The target is a DUF4258 domain-containing protein from Psychrobacter, and the sequence used here may be just one domain of it. The site is a patch of helices, strands and loops that draws on both ends of the chain.

Target: MLKPTYHFEKRIAQRGISRAMVKWTIDNGEIKGDKFITTRKIIRSIISKMNARITKLDRLKTKFKHFNVARLIDKARNRLLVQKKIALKILAKGGVVVVVDNAALITAYDVDSYKKY

The binder is a 123-residue nanobody, numbered sequentially rather than by an antibody scheme.

Starting nanobody: QVQLQESGGGLVQAGDSLRLSCAASGRGFNLYYMGWFRQAPGKEREFVAASGSSTYYADSVKGRFTISRNNAKNTVYLQMNSLKPEDTAVYYCVAELVGLLGFVSAEEDYDYWGQGTQVTVSS

Modelled complex:
């Protein structure tokens, strides 16, 4: 029933890594074995793609502003803005590594700590 | 970002069966609990079933509903047998990372929700 989630959350809190940063890293990071890795290079590349998508959504919103789809376009745009804010926080840390084993989150840490291994 | 899309809802008679599907977009699908909540007209959302490291069912559906998943297709299924009029509801697919989920039955623990699919069971 309960999972030992507070142990993982304690570890990431001690390192200044939020739940949002963990999810972002799993969604966007490079997969190396049982690790998901976001480096400065990866993060900057993804932010660039996010900016391009935001521009496209702004253009589509203008084209469809009188339709119910405009509301969906706003939701997608706001989601990207939230994700970009998370990406900028990860970038400020220099990147994040999330270590998994099957369905279990094992730990997470800054990329600089990873490079020492 | 995980996106969830339900399908398979509809109108059926009491005693019938129905199979709901939920397609998930994104990666790391095997790291998630996937599940179902439902909301009947005028009622609060209630937990139905979840599948991840273990499988859980609400008491009201045990023995009638079966949750299953196909990780290769990023899809979770809800097989609903012996349907009753009180099963009438909007069914929502939900997802959350196994390591971040405190209680499988707590709707506030799930960050990812589908748009819902209507199931109507006539008497």
């Amino acid at each position: 029933m309960l999972k030992p989630t507070y142990h993982f959350e304690k570890r990431i809190a001690q390192r200044g890594i939020s739940r949002a940063m963990v999810k972002w890293t799993i969604d966007n990071g490079e997969i190396k074995g049982d690790k998901f890795i976001t480096t400065r290079k990866i993060i900057r590349s993804i932010i660039s793609k996010m900016n391009a998508r935001i521009t496209k959504l702004d253009r589509l919103k203008t084209k469809f502003k009188h339709f119910n789809v405009a509301r969906l376009i706003d939701k997608a745009r706001n989601r990207l803005l939230v994700q970009k804010k998370i990406a900028l926080k990860i970038l400020a840390k220099g990147g994040v590594v999330v270590v998994v084993d099957n369905a279990a989150l094992i730990t997470a840490y800054d990329v600089d700590s990873y490079k020492k291994y | 970002q995980v996106q969830l899309q339900e399908s398979g809802g509809g109108l059926v008679q009491a005693g019938d069966s129905l199979r709901l599907s939920c397609a998930a977009s994104g990666r790391g699908f095997n790291l998630y609990y996937m599940g179902w909540f439902r909301q009947a007209p005028g009622k609060e959302r209630e937990f139905v079933a979840a599948s991840g490291s273990s499988t859980y069912y609400a008491d009201s559906v045990k023995g009638r509903f079966t949750i299953s998943r196909n990780n290769a297709k990023n899809t979770v299924y809800l097989q609903m047998n012996s349907l009753k009029p009180e099963d009438t509801a909007v069914y929502y697919c939900v997802a959350e990372l196994v390591g971040l989920l405190g209680f499988v039955s707590a709707e506030e623990d799930y960050d990812y929700w589908g748009q819902g699919t209507q199931v109507t069971v006539s008497s």

Each round mutates the best design so far, the incumbent, and is judged against it. Every structure here, and every gain, loss or tie, is a computational estimate rather than a measurement.

## Round 1: L100F

Q: The starting nanobody has no reliable placement on the target, so its CDR3 residue Leu100 has no contacts we can assign. Is predicted binding better after L100F, or not?

A: Better, yes, and this variant becomes the incumbent. Phe100 nestles against the target's Phe8, Glu9, Ile12, Arg19, Val22 and Lys23, and its backbone hydrogen-bonds to Arg19. The broad, flat ring probably anchors the loop among these helical residues, where even the charged ones offer nonpolar stems.

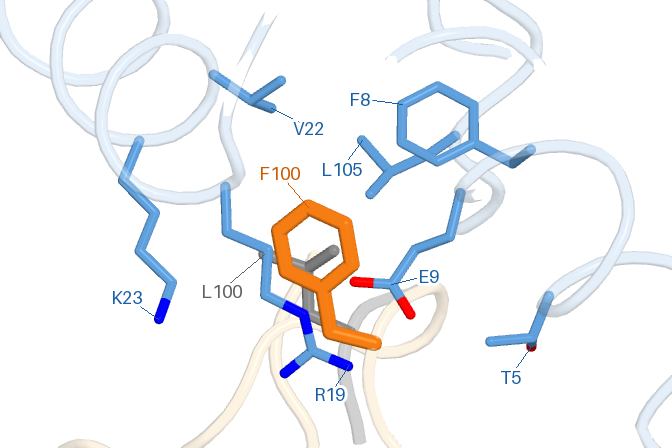
L100F near target Phe8, Glu9, Arg19, Val22 and Lys23, with the old side chain gray, the new one orange and target residues blue. Dashes in these pictures mark polar contacts in a single prediction; some don't hold up in repeat predictions, and the text doesn't count them.

## Round 2: R27K/L31F

Q: In the binder's CDR1, Arg27 hydrogen-bonds to the backbone of target Ile26, Asp27 and Gly29 and leans on Asp27 and Ile31. Binder Leu31 rests against target Ile26, Phe36, Val100 and Ala103. True or false: the R27K/L31F variant would outperform the incumbent in predicted binding.

A: False, it would underperform badly, and the model can no longer place it with confidence. Lysine keeps the charge but lacks arginine's fan of hydrogen-bond donors, and phenylalanine may crowd leucine's space. Either could be responsible.

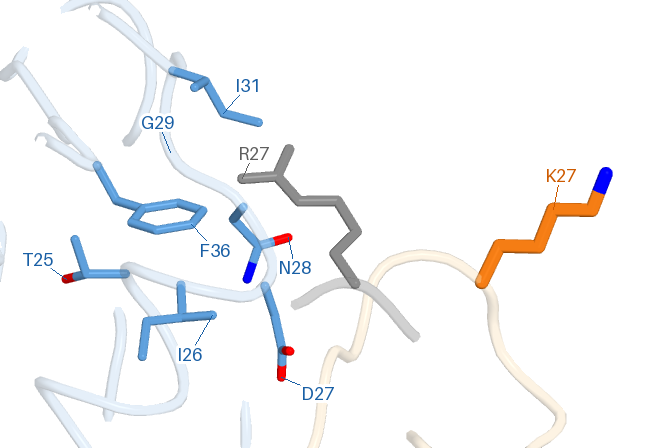
R27K, with the variant laid onto the earlier design's pose, near target Ile26, Asp27, Gly29 and Ile31.

## Round 3: G99H

Q: The binder's Gly99, in CDR3, only grazes target Thr5 and Leu105. In the computational model, does G99H tighten or loosen the complex?

A: It loosens the complex, leaving no dependable pose. Glycine may be what lets the loop bend or lie close to the target here, and a histidine ring could obstruct both.

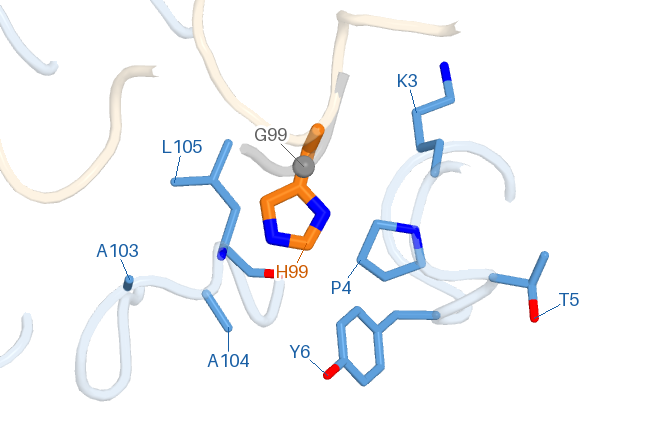
G99H near target Pro4, Thr5, Tyr6 and Leu105.

## Round 4: R27M

Q: Binder Arg27 still hydrogen-bonds to the target's backbone at Ile26, Asp27 and Gly29. Is predicted binding better after R27M alone, or not?

A: Not. It's far worse, and the docking becomes uncertain. Methionine is long and flexible, but its uncharged side chain cannot donate hydrogen bonds, which suggests that arginine's polar tip matters greatly.

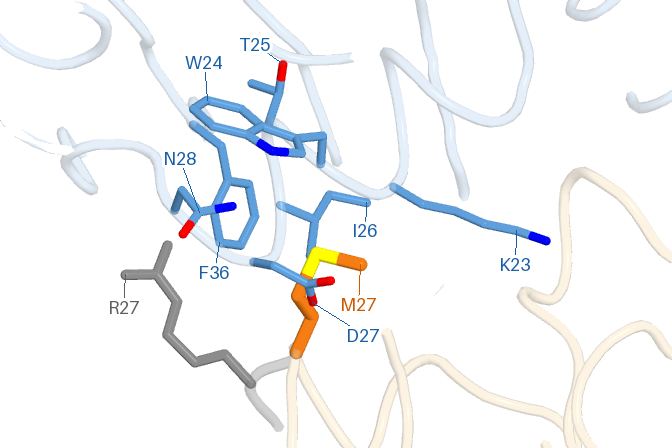
R27M, with the variant laid onto the earlier design's pose, near target Ile26, Asp27, Asn28 and Phe36.

## Round 5: N30S/F100W

Q: The binder's Asn30, in CDR1, brushes target Asn102 and Ala103, while its Phe100 sits among the helical residues from round 1. True or false: the model would put N30S/F100W ahead of the incumbent as a binder.

A: False, it would fall behind. Ser30 just reaches target Ala103. Trp100 keeps much of the old packing, adds target Leu105 and hydrogen-bonds to Glu9, but gives up Ile12 and the backbone bond to Arg19. The larger ring may fit less well, though the serine could also contribute.

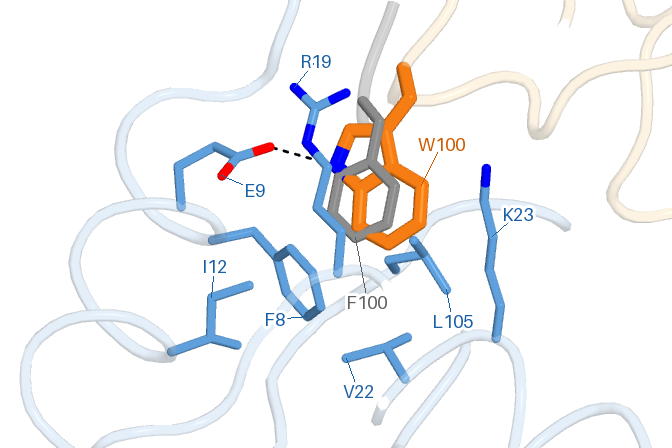
F100W among target Phe8, Glu9, Ile12, Arg19 and Leu105.

## Round 6: N30D

Q: Binder Asn30 has only its glancing contact with target Asn102 and Ala103. Does N30D tighten or loosen the modelled complex?

A: Neither; it is essentially unchanged, and the incumbent stays. Asp30 skims target Ala103, and binder Arg27 picks up contact with target Phe36. Asparagine and aspartate are similar in size, and neither seems to engage this target loop much.

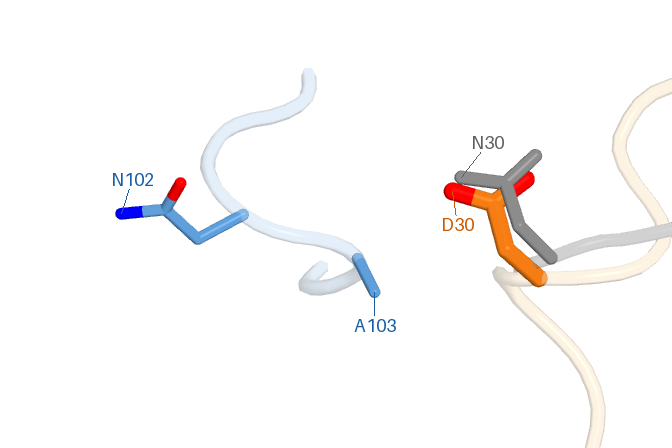
N30D beside target Asn102 and Ala103.

## Round 7: V98T/F103D

Q: In the binder's CDR3, Val98 lightly touches target Thr5 and Ala103, and Phe103 lies against target Met1. Is predicted binding better after V98T/F103D, or not?

A: Better, yes, and both mutations carry forward. Thr98 makes faint contact with target Pro4, Thr5 and Ala103, while Asp103 has no consistent partner. These contacts don't explain the gain. More polar side chains may suit partly exposed positions, but neither mutation can be credited separately.

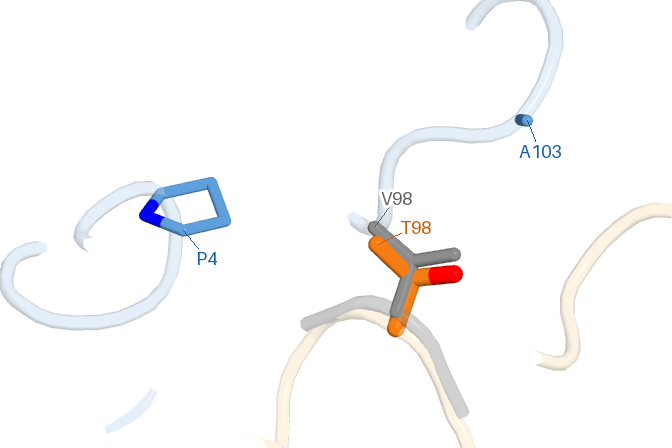
V98T beside target Pro4 and Ala103.

## Round 8: R27H/G99H

Q: Binder Arg27 retains its bonds to the target backbone and lies along target Asp27, Asn28 and Ile31. Binder Gly99 grazes target Thr5, Glu9 and Leu105. True or false: R27H/G99H would beat the incumbent in predicted binding.

A: False, it would do far worse, with no trustworthy pose. G99H was already unfavorable alone, and histidine at position 27 probably lacks arginine's reach. How the damage divides between them is unknown.

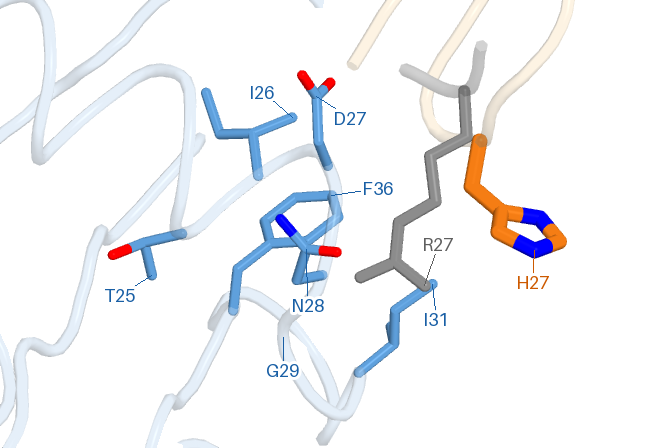
R27H near target Ile26, Asp27, Asn28, Gly29 and Ile31.

## Round 9: N30R

Q: Binder Asn30 still sits at the fringe of target Asn102 and Ala103. In the model, does N30R tighten or loosen the complex?

A: It tightens the complex, giving a new incumbent. Arg30 hydrogen-bonds to the backbone of target Asn102, probably because it can reach an acceptor that shorter side chains miss. The gain comes even though binder Leu31 loses contact with target Ile26, and binder Phe100 with target Lys23.

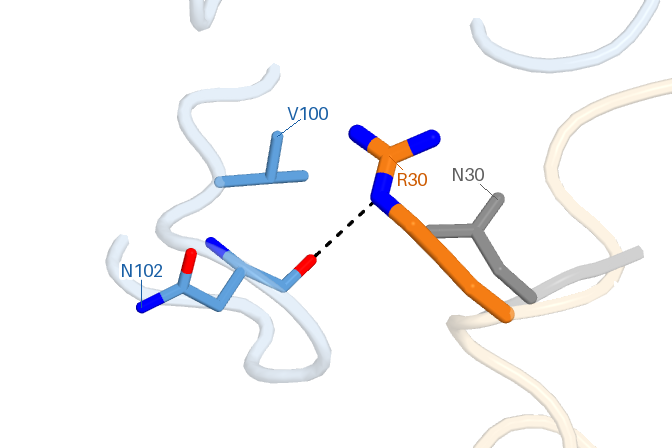
N30R near target Val100 and Asn102.

## Round 10: L31F/L97Y

Q: Binder Leu31 now rests on target Val100, Ala103 and Leu105, and binder Leu97, in CDR3, on target Lys23, Ile26 and Leu105. Is predicted binding better after L31F/L97Y, or not?

A: Not. It's far worse. Phe31 adds target Phe36 and Asn102 to its neighbors, Tyr97 keeps leucine's partners, and binder Phe100 regains target Lys23. The contacts don't account for the drop. One or both rings may be too bulky, so that touching more means fitting worse.

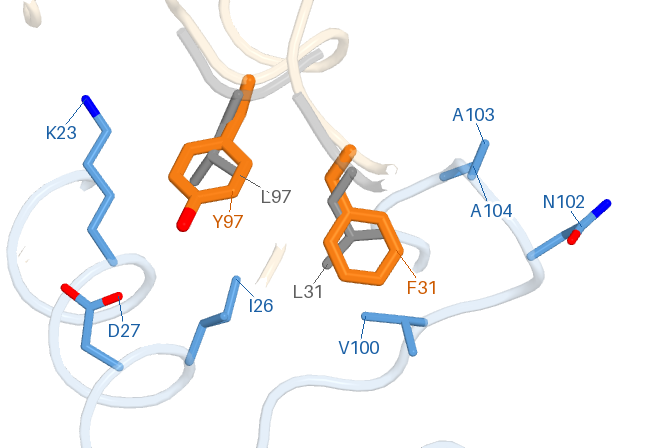
L31F/L97Y near target Lys23, Ile26, Val100, Asn102 and Ala103.

## Round 11: L101G

Q: The binder's Leu101, in CDR3, makes only slight contact with target Pro4. True or false: L101G would outperform the incumbent in modelled binding.

A: True, it would, and it takes over. The backbone of Gly101 hydrogen-bonds to target Glu9. Binder Arg27 gains packing with target Ile26, and binder Arg30 with target Asn102 and Ala103, while binder Tyr56 and Phe100 let go of target Leu2 and Val22, respectively. Shedding a little-used side chain likely frees the loop to bring its backbone closer.

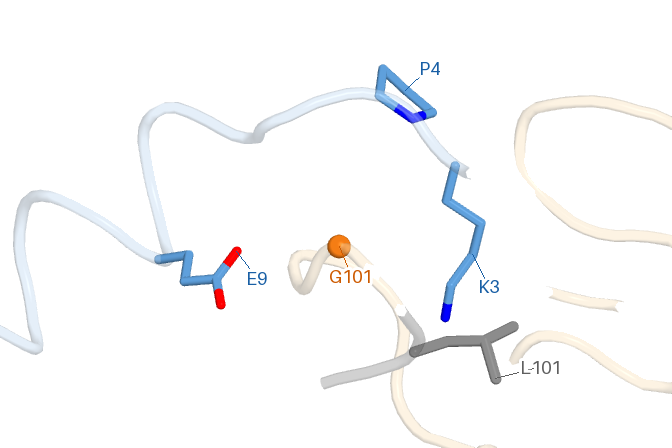
L101G, with the old binder laid onto the new pose, near target Lys3, Pro4 and Glu9.

## Round 12: Y112H

Q: Binder Tyr112, at the end of CDR3, leans against target Lys23. Does Y112H tighten or loosen the computed complex?

A: Neither; it is about the same, so tyrosine stays. His112 hydrogen-bonds to target Lys23, while binder Arg30 loses its packing with target Ala103 and binder Ser53 its bond to target Tyr6. The gains and losses may roughly cancel.

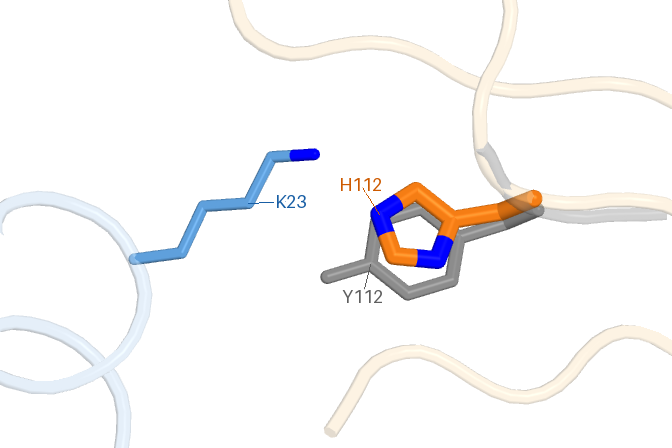
Y112H beside target Lys23.

## Round 13: R30S

Q: Binder Arg30 hydrogen-bonds to the backbone of target Asn102 and lies against Asn102 and Ala103. Is predicted binding better after R30S, or not?

A: Not. It's worse. Ser30 merely brushes target Ala103, and binder Thr98 loses contact with target Leu105. Like asparagine and aspartate, serine appears too short to grip this loop.

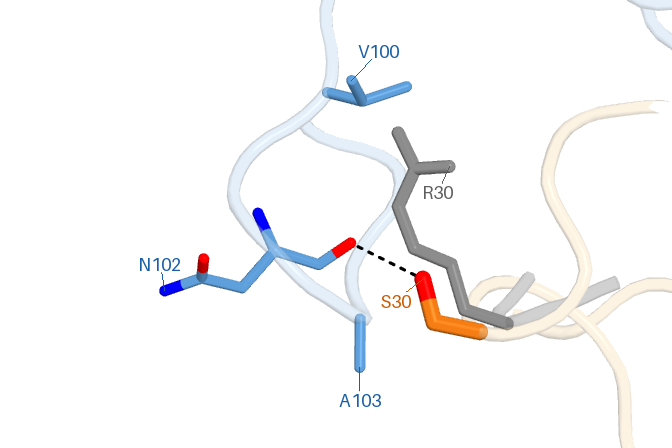
R30S near target Val100, Asn102 and Ala103.

## Round 14: E96Q

Q: The binder's Glu96, in CDR3, forms salt bridges with target Arg19 and Lys23. True or false: E96Q would outdo the incumbent in predicted binding.

A: False, the two would roughly tie, and glutamate stays. Gln96 hydrogen-bonds to target Lys3 instead. Binder Gly101 and Val104 also engage that lysine, while binder Asp109 loses its salt bridge to it, among other shifts. This rearrangement may make up for the missing charge.

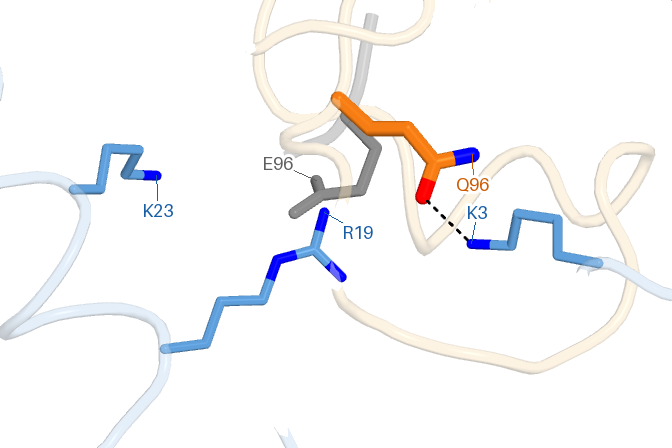
E96Q near target Lys3, Arg19 and Lys23.

## Round 15: G102L

Q: Binder Gly102, in CDR3, pairs with target Lys3 through a backbone-to-backbone hydrogen bond. In the model, does G102L tighten or loosen the complex?

A: It loosens the complex. The bond disappears, and Leu102 only skims the target from Leu2 to Thr5. Neighboring CDR3 residues gain contacts, but binder Gln1, Arg27 and Arg30 lose some. The added side chain probably shifts the loop out of its close backbone pairing.

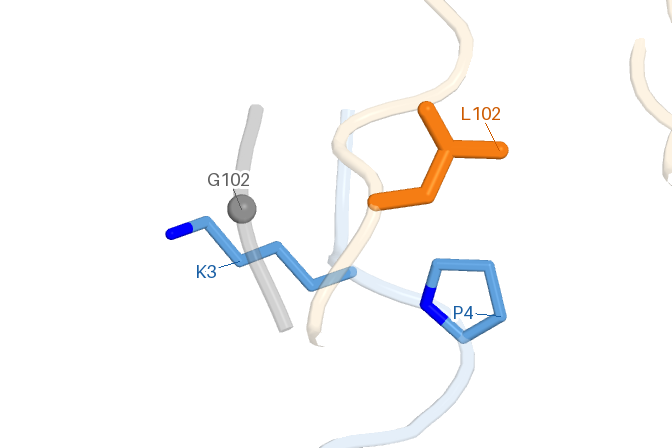
G102L beside target Lys3 and Pro4.

## Round 16: G28Q

Q: The binder's Gly28, in CDR1, just touches target Ile26. Is predicted binding better after G28Q, or not?

A: Not. It's far worse. Gln28 reaches target Phe36 and binder Val104 meets target Lys3, but binder Arg27, Leu97 and Thr98 lose their packing with target Ile26, Val22 and Leu105, respectively. A side chain here may wedge the surfaces apart or distort CDR1.

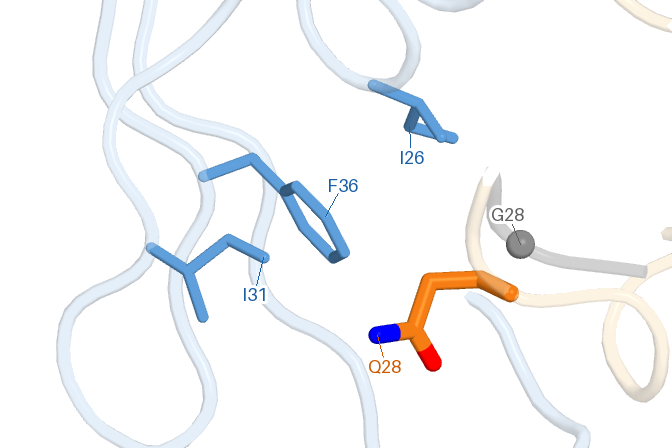
G28Q near target Ile26, Ile31 and Phe36.

## What this target wants

The best design is the round 11 variant, carrying N30R/V98T/L100F/L101G/F103D. It is predicted to bind far better than the start, with a confidently modelled interface.

Final nanobody: QVQLQESGGGLVQAGDSLRLSCAASGRGFRLYYMGWFRQAPGKEREFVAASGSSTYYADSVKGRFTISRNNAKNTVYLQMNSLKPEDTAVYYCVAELTGFGGDVSAEEDYDYWGQGTQVTVSS

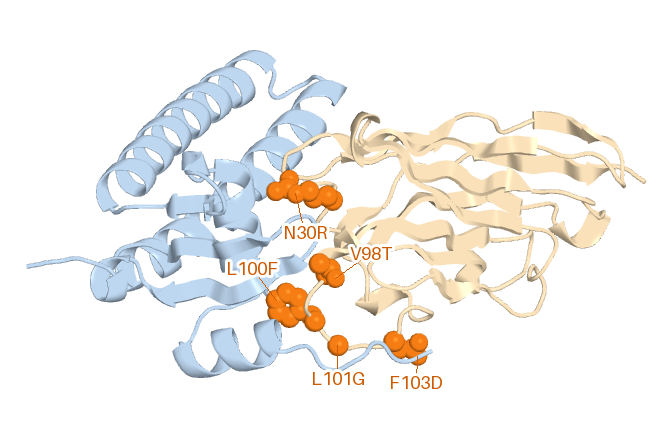
The final complex, with the target pale blue, the binder pale orange and side chains that differ from the start as orange spheres.

The predictions favor a nonpolar anchor at binder position 100, where phenylalanine meets target Phe8, Glu9, Ile12 and Arg19. Binder Leu31 and Leu97 supply further nonpolar contact, both reaching target Leu105. Swapping them together for aromatics is strongly disfavored, though neither was changed alone.

In CDR1, the predictions favor long hydrogen-bond donors that reach the target's backbone: arginine at binder position 27 for target Ile26, Asp27 and Gly29, and at position 30 for target Asn102. Every variant replacing Arg27 fares far worse, and short side chains at position 30 give up arginine's advantage.

They also favor glycine at binder positions 28, 99, 101 and 102, so avoid adding bulk there. In the final model, the binder's backbone at Phe100, Gly101, Gly102 and Val104 hydrogen-bonds to the target's N-terminal stretch. The polar pair Thr98 and Asp103 is favored as a unit, with binder Asp103 now bonding to the backbone of target Met1.

Finally, binder Glu96, Asp109 and Asp111 complement the positive charges of target Lys3, Arg19 and Lys23. There is some latitude here, since glutamine at binder position 96 or histidine at nearby 112 leaves predicted binding about the same.